# Designing a minibinder against plant NIP7

The target is the 60S ribosome subunit biogenesis protein NIP7 homolog from flowering plants (Mesangiospermae).

Target sequence: MRTLDEQETTIVFEKLFKFVGNNLKNIVDNPSYEGPAQDPLPGRYCFRLQKNRVYYASESLVKRATNVSKELLVSLGVQVGKFTHSGNFHLTIHALSLLAPNAKHKVWLKPTSEMSFLYGNAVLKAHLGRITEDINGGDGIVVYSMSDVPLGFGIATKSTKDVRKSDPQTMVVIHQGDIGEYLRLEDEL

Starting binder: QSERVREEMLAILRQMLRSQRNFRRDMAALRASGNASSAEFALAYDAFQREHRSLLRRFDAVASRQ

Co-folded model of the target and the binder:
Amino acid sequence: MRTLDEQETTIVFEKLFKFVGNNLKNIVDNPSYEGPAQDPLPGRYCFRLQKNRVYYASESLVKRATNVSKELLVSLGVQVGKFTHSGNFHLTIHALSLLAPNAKHKVWLKPTSEMSFLYGNAVLKAHLGRITEDINGGDGIVVYSMSDVPLGFGIATKSTKDVRKSDPQTMVVIHQGDIGEYLRLEDEL
Amino acid sequence: QSERVREEMLAILRQMLRSQRNFRRDMAALRASGNASSAEFALAYDAFQREHRSLLRRFDAVASRQ
């Protein structure tokens, strides 16, 4: 595993910022695992690159894992996403554990609509039970059940105000990842 | 002593990989069933996250003995 260069760091942070906004500092300076209900490892966390995949891991653990193969070393981290051949960066579903605790914008799905999203479909206006205020088109959205279970994430198509005015069949969140994705395509995880 | 610590660290890392594979298999089974609720996906996800955190704590404890 190696550190990211400046360009790689910019690309990854811009993608994360879309979902977490100013909470990005919590990911960089304060680990996202540090919740009252969680027992996080203390200390600084870092981003590392291995085979075009970006991982978020404890810096002290990575440095102390001497004489360990790179293939095993990635197990210490949470995958964030991967770079494509074209140099684009895509978040993978593993990133949900990073995004959900830091999410700025959220939607909650009606129980009857949750499975549509978990099979990779977009969120329609009719699917919504709740939506946060002040969403803009292009914002990163974390998608929840009405029981506050994080289901995945996507990109807002329009503002909260415009969503409320929309027809029931209007797409309001473009699907980007869901917890059912872990086995959709082996090579993409 | 140093060799034993390294072997224990490797064993924990292999458990982390196995845990991830088991989780992926469980999620596939839920998705393939066609009848899984979001609650069942959430329980599997929560169990995986708790196991991962537990394995990280064990790794940290072992690595601190180096």

All structures and binding effects here are computed predictions, untested by experiment.

## Design 1: A36R, A42V, Q49S

Together, A36R, A42V and Q49S are predicted to be deleterious. Originally, binder A42 rests against target V149, while binder A36 and Q49 only graze target M115 and S97. The altered binder cannot be placed reliably, so its contacts offer no explanation. The starting design remains the incumbent, the best so far.

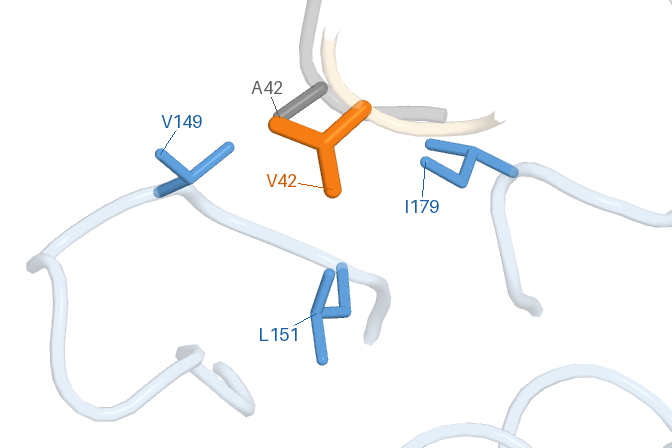
A42V near target V149, L151 and I179, with the old side chain gray, the new one orange and target residues blue. Only one of the repeated predictions is pictured each time, with dashes for its possible hydrogen bonds; a bond that most other predictions lack is treated as absent in the text.

## Design 2: L13M

With L13M, the binder is more likely to bind, by the model. On the binder's first helix, leucine contacts target V68, L72 and L76, whereas methionine meets A65, L72 and L73. Its longer, more flexible side chain may fit this hydrophobic patch better, although binder F23 and A28 lose contact with target Y182 and L183. L13M is carried forward.

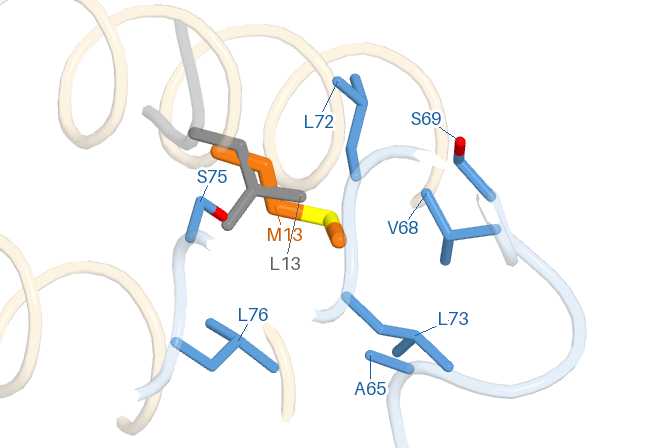
L13M among target A65, V68, L72, L73 and L76.

## Design 3: L56F

The predicted effect of L56F is strongly negative. Leucine, on the binder's second helix, sits against target L76. A rigid aromatic ring may be too bulky here, but the model finds no dependable binding arrangement in which to check that. Leucine stays.

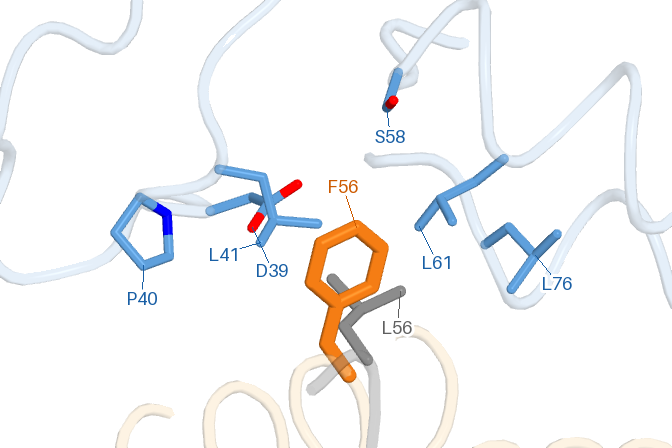
L56F near target L41, L61 and L76.

## Design 4: L10K, F41Y, S64R

Combining L10K, F41Y and S64R is predicted to be beneficial. Binder K10 keeps leucine's contact with target V68 and adds L72, plausibly using the hydrocarbon part of its side chain. Binder Y41 retains phenylalanine's contacts with target L118 and I179 but loses G180.

At binder position 64, serine's hydrogen bond to target R64 gives way to two positive charges close together, normally an unfavorable pairing. No substitution can be credited individually, and all three enter the incumbent.

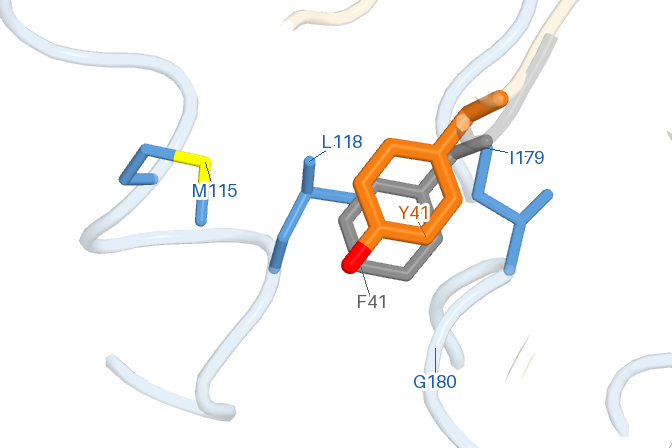
F41Y beside target M115, L118, I179 and G180.

## Design 5: A42E

A42E is predicted to be harmful. Like alanine, glutamate touches target V149, but it brings a charge to a nonpolar neighbor, which may be costly. Nearby, binder Y45 loses its hydrogen bond to the backbone of target S97. Alanine is retained.

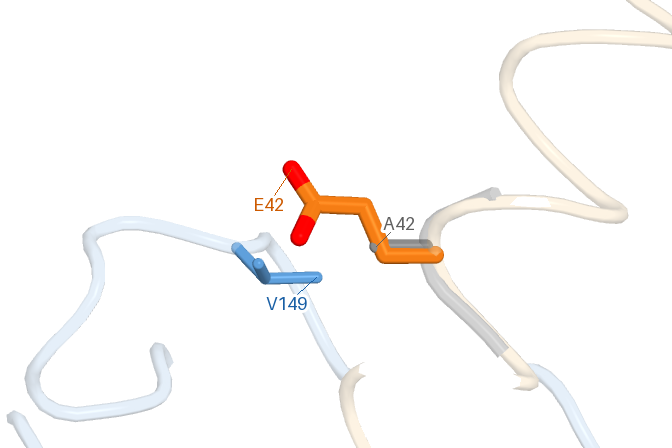
A42E next to target V149.

## Design 6: Y45W, Q49L, F59A

Making Y45W, Q49L and F59A leaves the binder less likely to bind, by the model. Binder W45 lies against target L96, S97 and I179 but lacks tyrosine's hydrogen bond to the S97 backbone. Binder L49 gives up glutamine's contact with target P36.

Shrinking binder F59 to alanine preserves contact with target L61 but loses A65 and L76. That thinner hydrophobic packing is a plausible cost, though the effects cannot be separated. None of the three is kept.

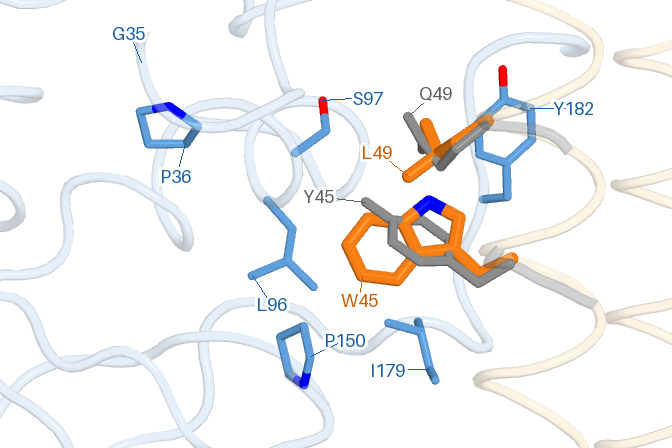
Y45W and Q49L near target P36, L96, S97 and I179.

## Design 7: Q49R, D60H

For Q49R with D60H, the predicted effect is sharply negative. Binder position 49 moves off target P36, with arginine only brushing E34. At binder position 60, histidine keeps aspartate's contact with target L61 and trades L41 for P42. It also removes a negative charge that paired with target R64 in the starting design, but these shifts do not clearly explain so large a drop. The incumbent stands.

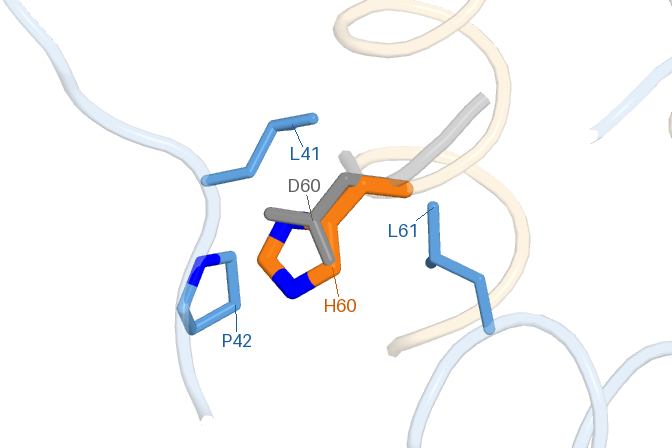
D60H beside target L41, P42 and L61.

## Design 8: R31Q, R64H

The binder substitutions R31Q and R64H are predicted to be deleterious together. Binder R31 hydrogen-bonds to the backbone of target L118 and, through its own backbone, to target Y119. Glutamine loses both bonds and touches target L183 instead.

Binder H64 rests against target R64. The pair removes like-charge encounters with target R184 and R64, so the lost bonds may matter more than that relief. Both arginines stay.

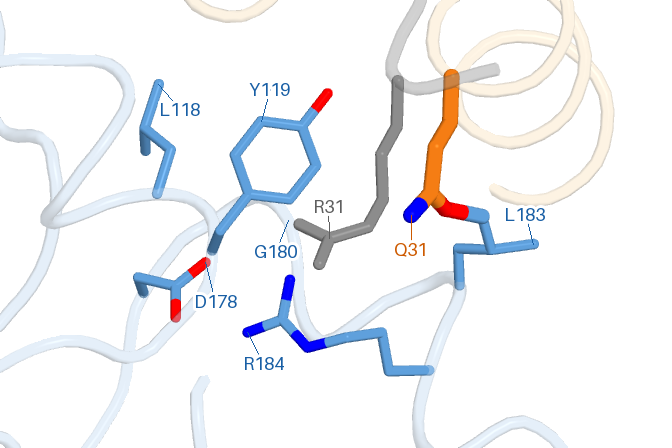
R31Q near target L118, Y119, L183 and R184.

## Design 9: K10S, L17K

Pairing K10S with L17K is predicted to be harmful. Serine at binder position 10 scarcely reaches target V68 and L72, which lysine covered. Lysine at binder position 17 makes only glancing contact with target L72 and S75, where leucine sat against S75. Looser packing along this target helix may explain the result, and both substitutions are dropped.

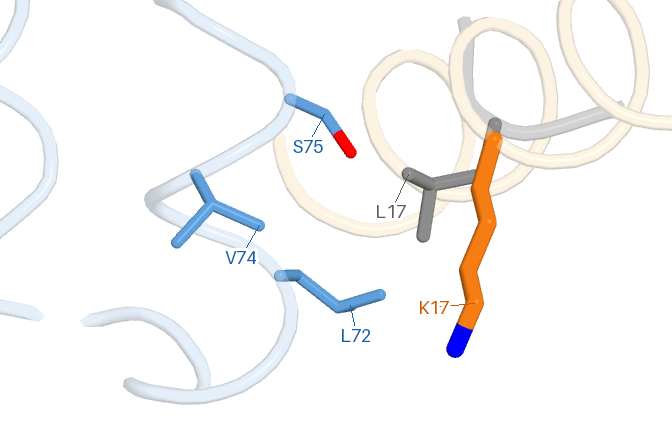
L17K near target L72, V74 and S75.

## Design 10: M27E

M27E is predicted to be neutral. Binder M27 contacts target I179, while glutamate lies against G180 and Y182 and hydrogen-bonds to the Y182 backbone. The new polar interaction may roughly offset the lost hydrophobic one. With no clear gain, methionine remains.

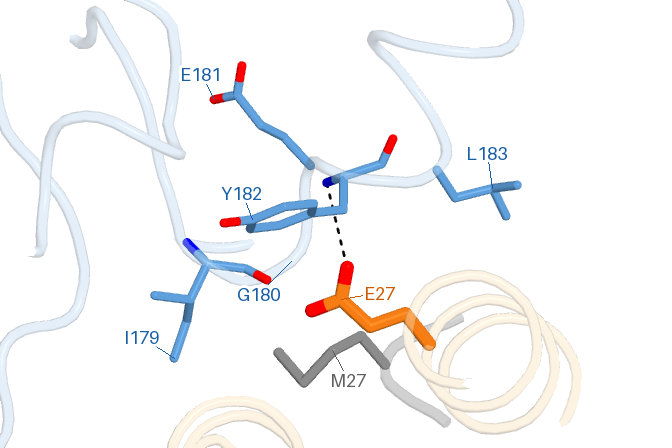
M27E beside target I179, G180 and Y182.

## Design 11: R31Y, D60L

R31Y plus D60L makes the binder far less likely to bind, by the model. Binder Y31 spreads across target L118, Y119, G180 and L183 and hydrogen-bonds to R184, but loses arginine's bonds to L118 and Y119. Binder L60 touches target L41 and L61 as aspartate did, without the charge.

Broader contact is evidently no guarantee of a better prediction. Either substitution could be responsible, and neither is adopted.

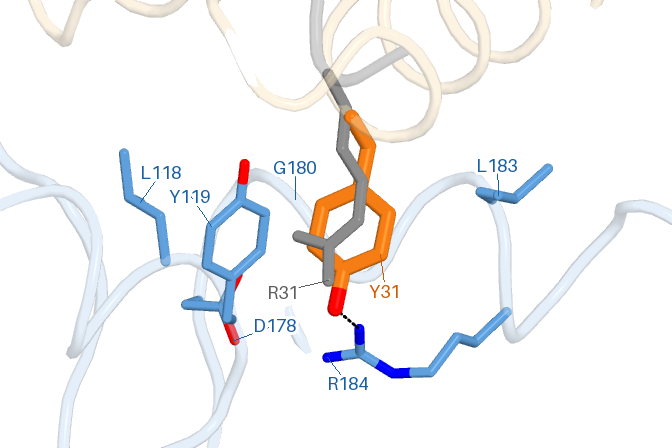
R31Y among target L118, Y119, G180, L183 and R184.

## Design 12: Q20E, F23R

Q20E and F23R are jointly predicted to be helpful. Binder Q20 only skims target S75, whereas glutamate rests against target H94 and hydrogen-bonds to it. Binder position 23 also turns to H94, as arginine replaces a phenylalanine that contacted target Y182.

Histidine offers both a flat ring and hydrogen-bonding nitrogens, so it plausibly suits these long polar side chains. Their separate contributions are unknown, and both join the incumbent.

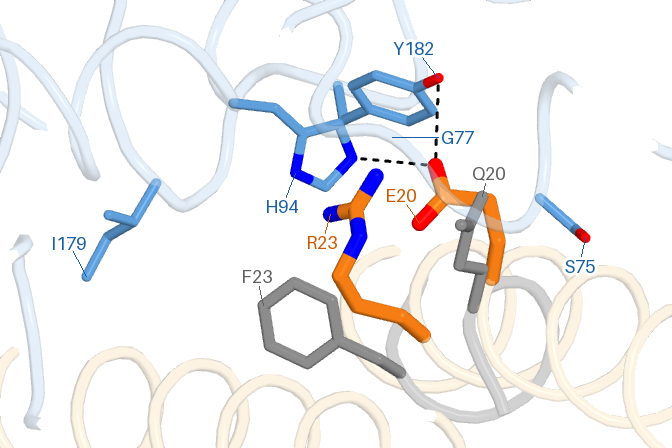
Q20E and F23R near target S75, H94 and Y182.

## Design 13: R31N

On its own, R31N has a negative predicted effect. In this incumbent, binder R31 hydrogen-bonds to the backbones of target L118 and G180, and the shorter asparagine keeps only the G180 bond. Glutamine and tyrosine also lost the L118 bond, suggesting that arginine's reach and hydrogen-bond donors suit this site. Arginine stays.

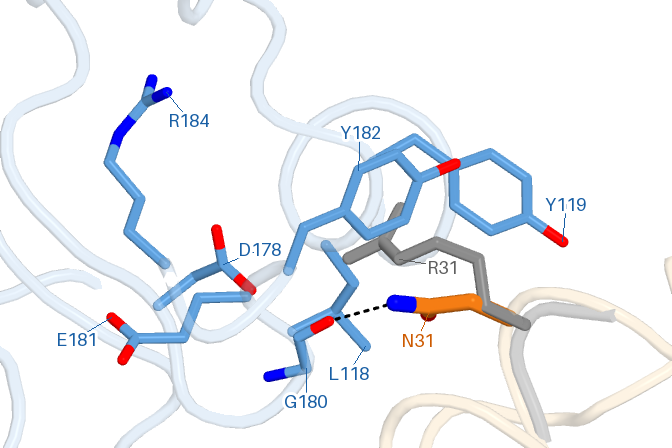
R31N near target L118, Y119 and G180.

## Design 14: A42K

A42K is predicted to be highly deleterious. Binder A42 now only lightly touches target V149 and I179, while lysine presses against V149 and P150. Elsewhere, binder E20 loses its hold on target H94.

Both charges have now fared badly here, as did the combination containing valine. Limited room may be the common cause, and alanine is kept.

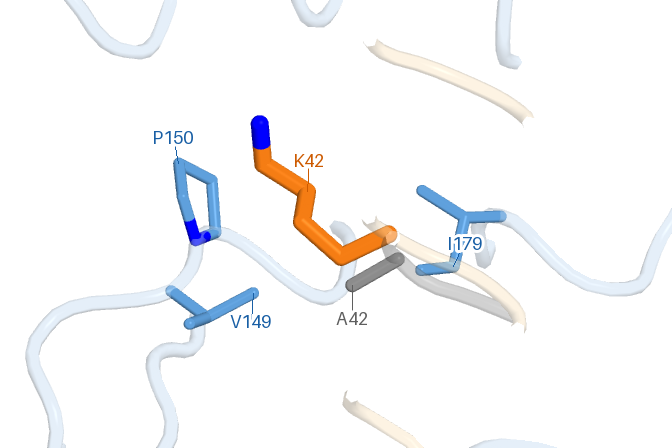
A42K beside target V149, P150 and I179.

## Design 15: A28R

The model predicts A28R to be beneficial. Binder A28 has no consistent target contact, and arginine only just reaches target L183. Binder Y45 gains a contact with target I93, but the direct contacts do little to explain the improvement. A28R becomes part of the incumbent.

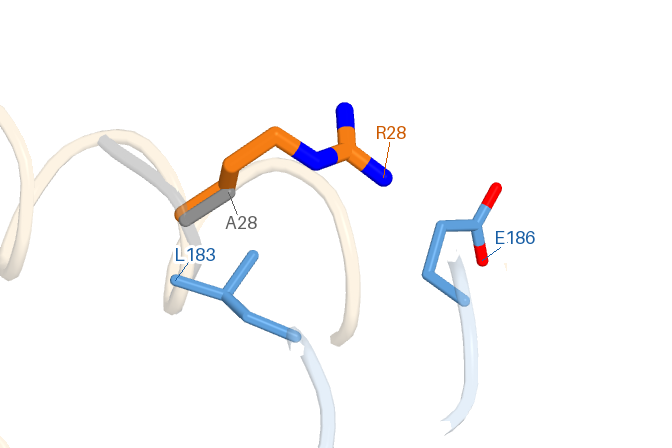
A28R near target L183 and E186.

## Design 16: L17R, D60A

L17R with D60A is predicted to be harmless, with no clear benefit. Binder R17 exchanges leucine's contact with target S75 for one with L72 and a salt bridge to E71. Binder A60 still touches target L41 but loses aspartate's L61 contact and salt bridge to target R64. The gain and loss may cancel, and the incumbent is unchanged.

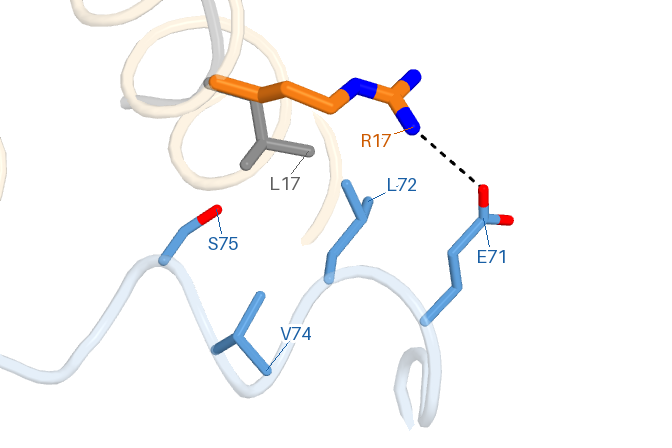
L17R near target E71, L72 and S75.

## The best design

Design 15 is the best overall, carrying L10K, L13M, Q20E, F23R, A28R, F41Y and S64R. It is predicted to be far more likely to bind than the starting design, with a confidently modeled interface.

Final binder: QSERVREEMKAIMRQMLRSERNRRRDMRALRASGNASSAEYALAYDAFQREHRSLLRRFDAVARRQ

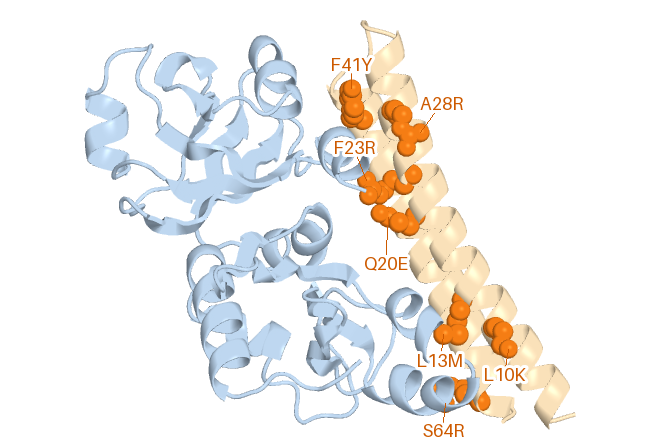
The final complex, with the target pale blue, the binder pale orange and side chains that differ from the start as orange spheres.

## What this target wants

The predictions favor hydrophobic coverage of the target surface formed by L61, A65, V68, L72, L73 and L76. Binder M13, L56 and F59 supply much of it, helped by M9, M16 and the long side chain of K10. Flexible methionine is preferred to leucine at binder position 13, and leucine to phenylalanine at 56.

Around target H94, they favor long polar side chains, with binder E20 and R23 supported as a pair and Y45 adding a hydrogen bond in the final model. Binder Y41 provides an aromatic ring against target M115, L118, I179 and G180. Arginine is favored at binder position 31, beside target Y119, although its earlier hydrogen bonds do not persist in the final model. It is also favored at 28, for less obvious reasons.

The predictions argue against enlarging or charging binder A42, shortening R31 or placing a bulky ring at 56. Binder D60, which pairs with target R64, calls for some caution: combinations containing histidine or leucine there fare much worse, while one containing alanine is neutral.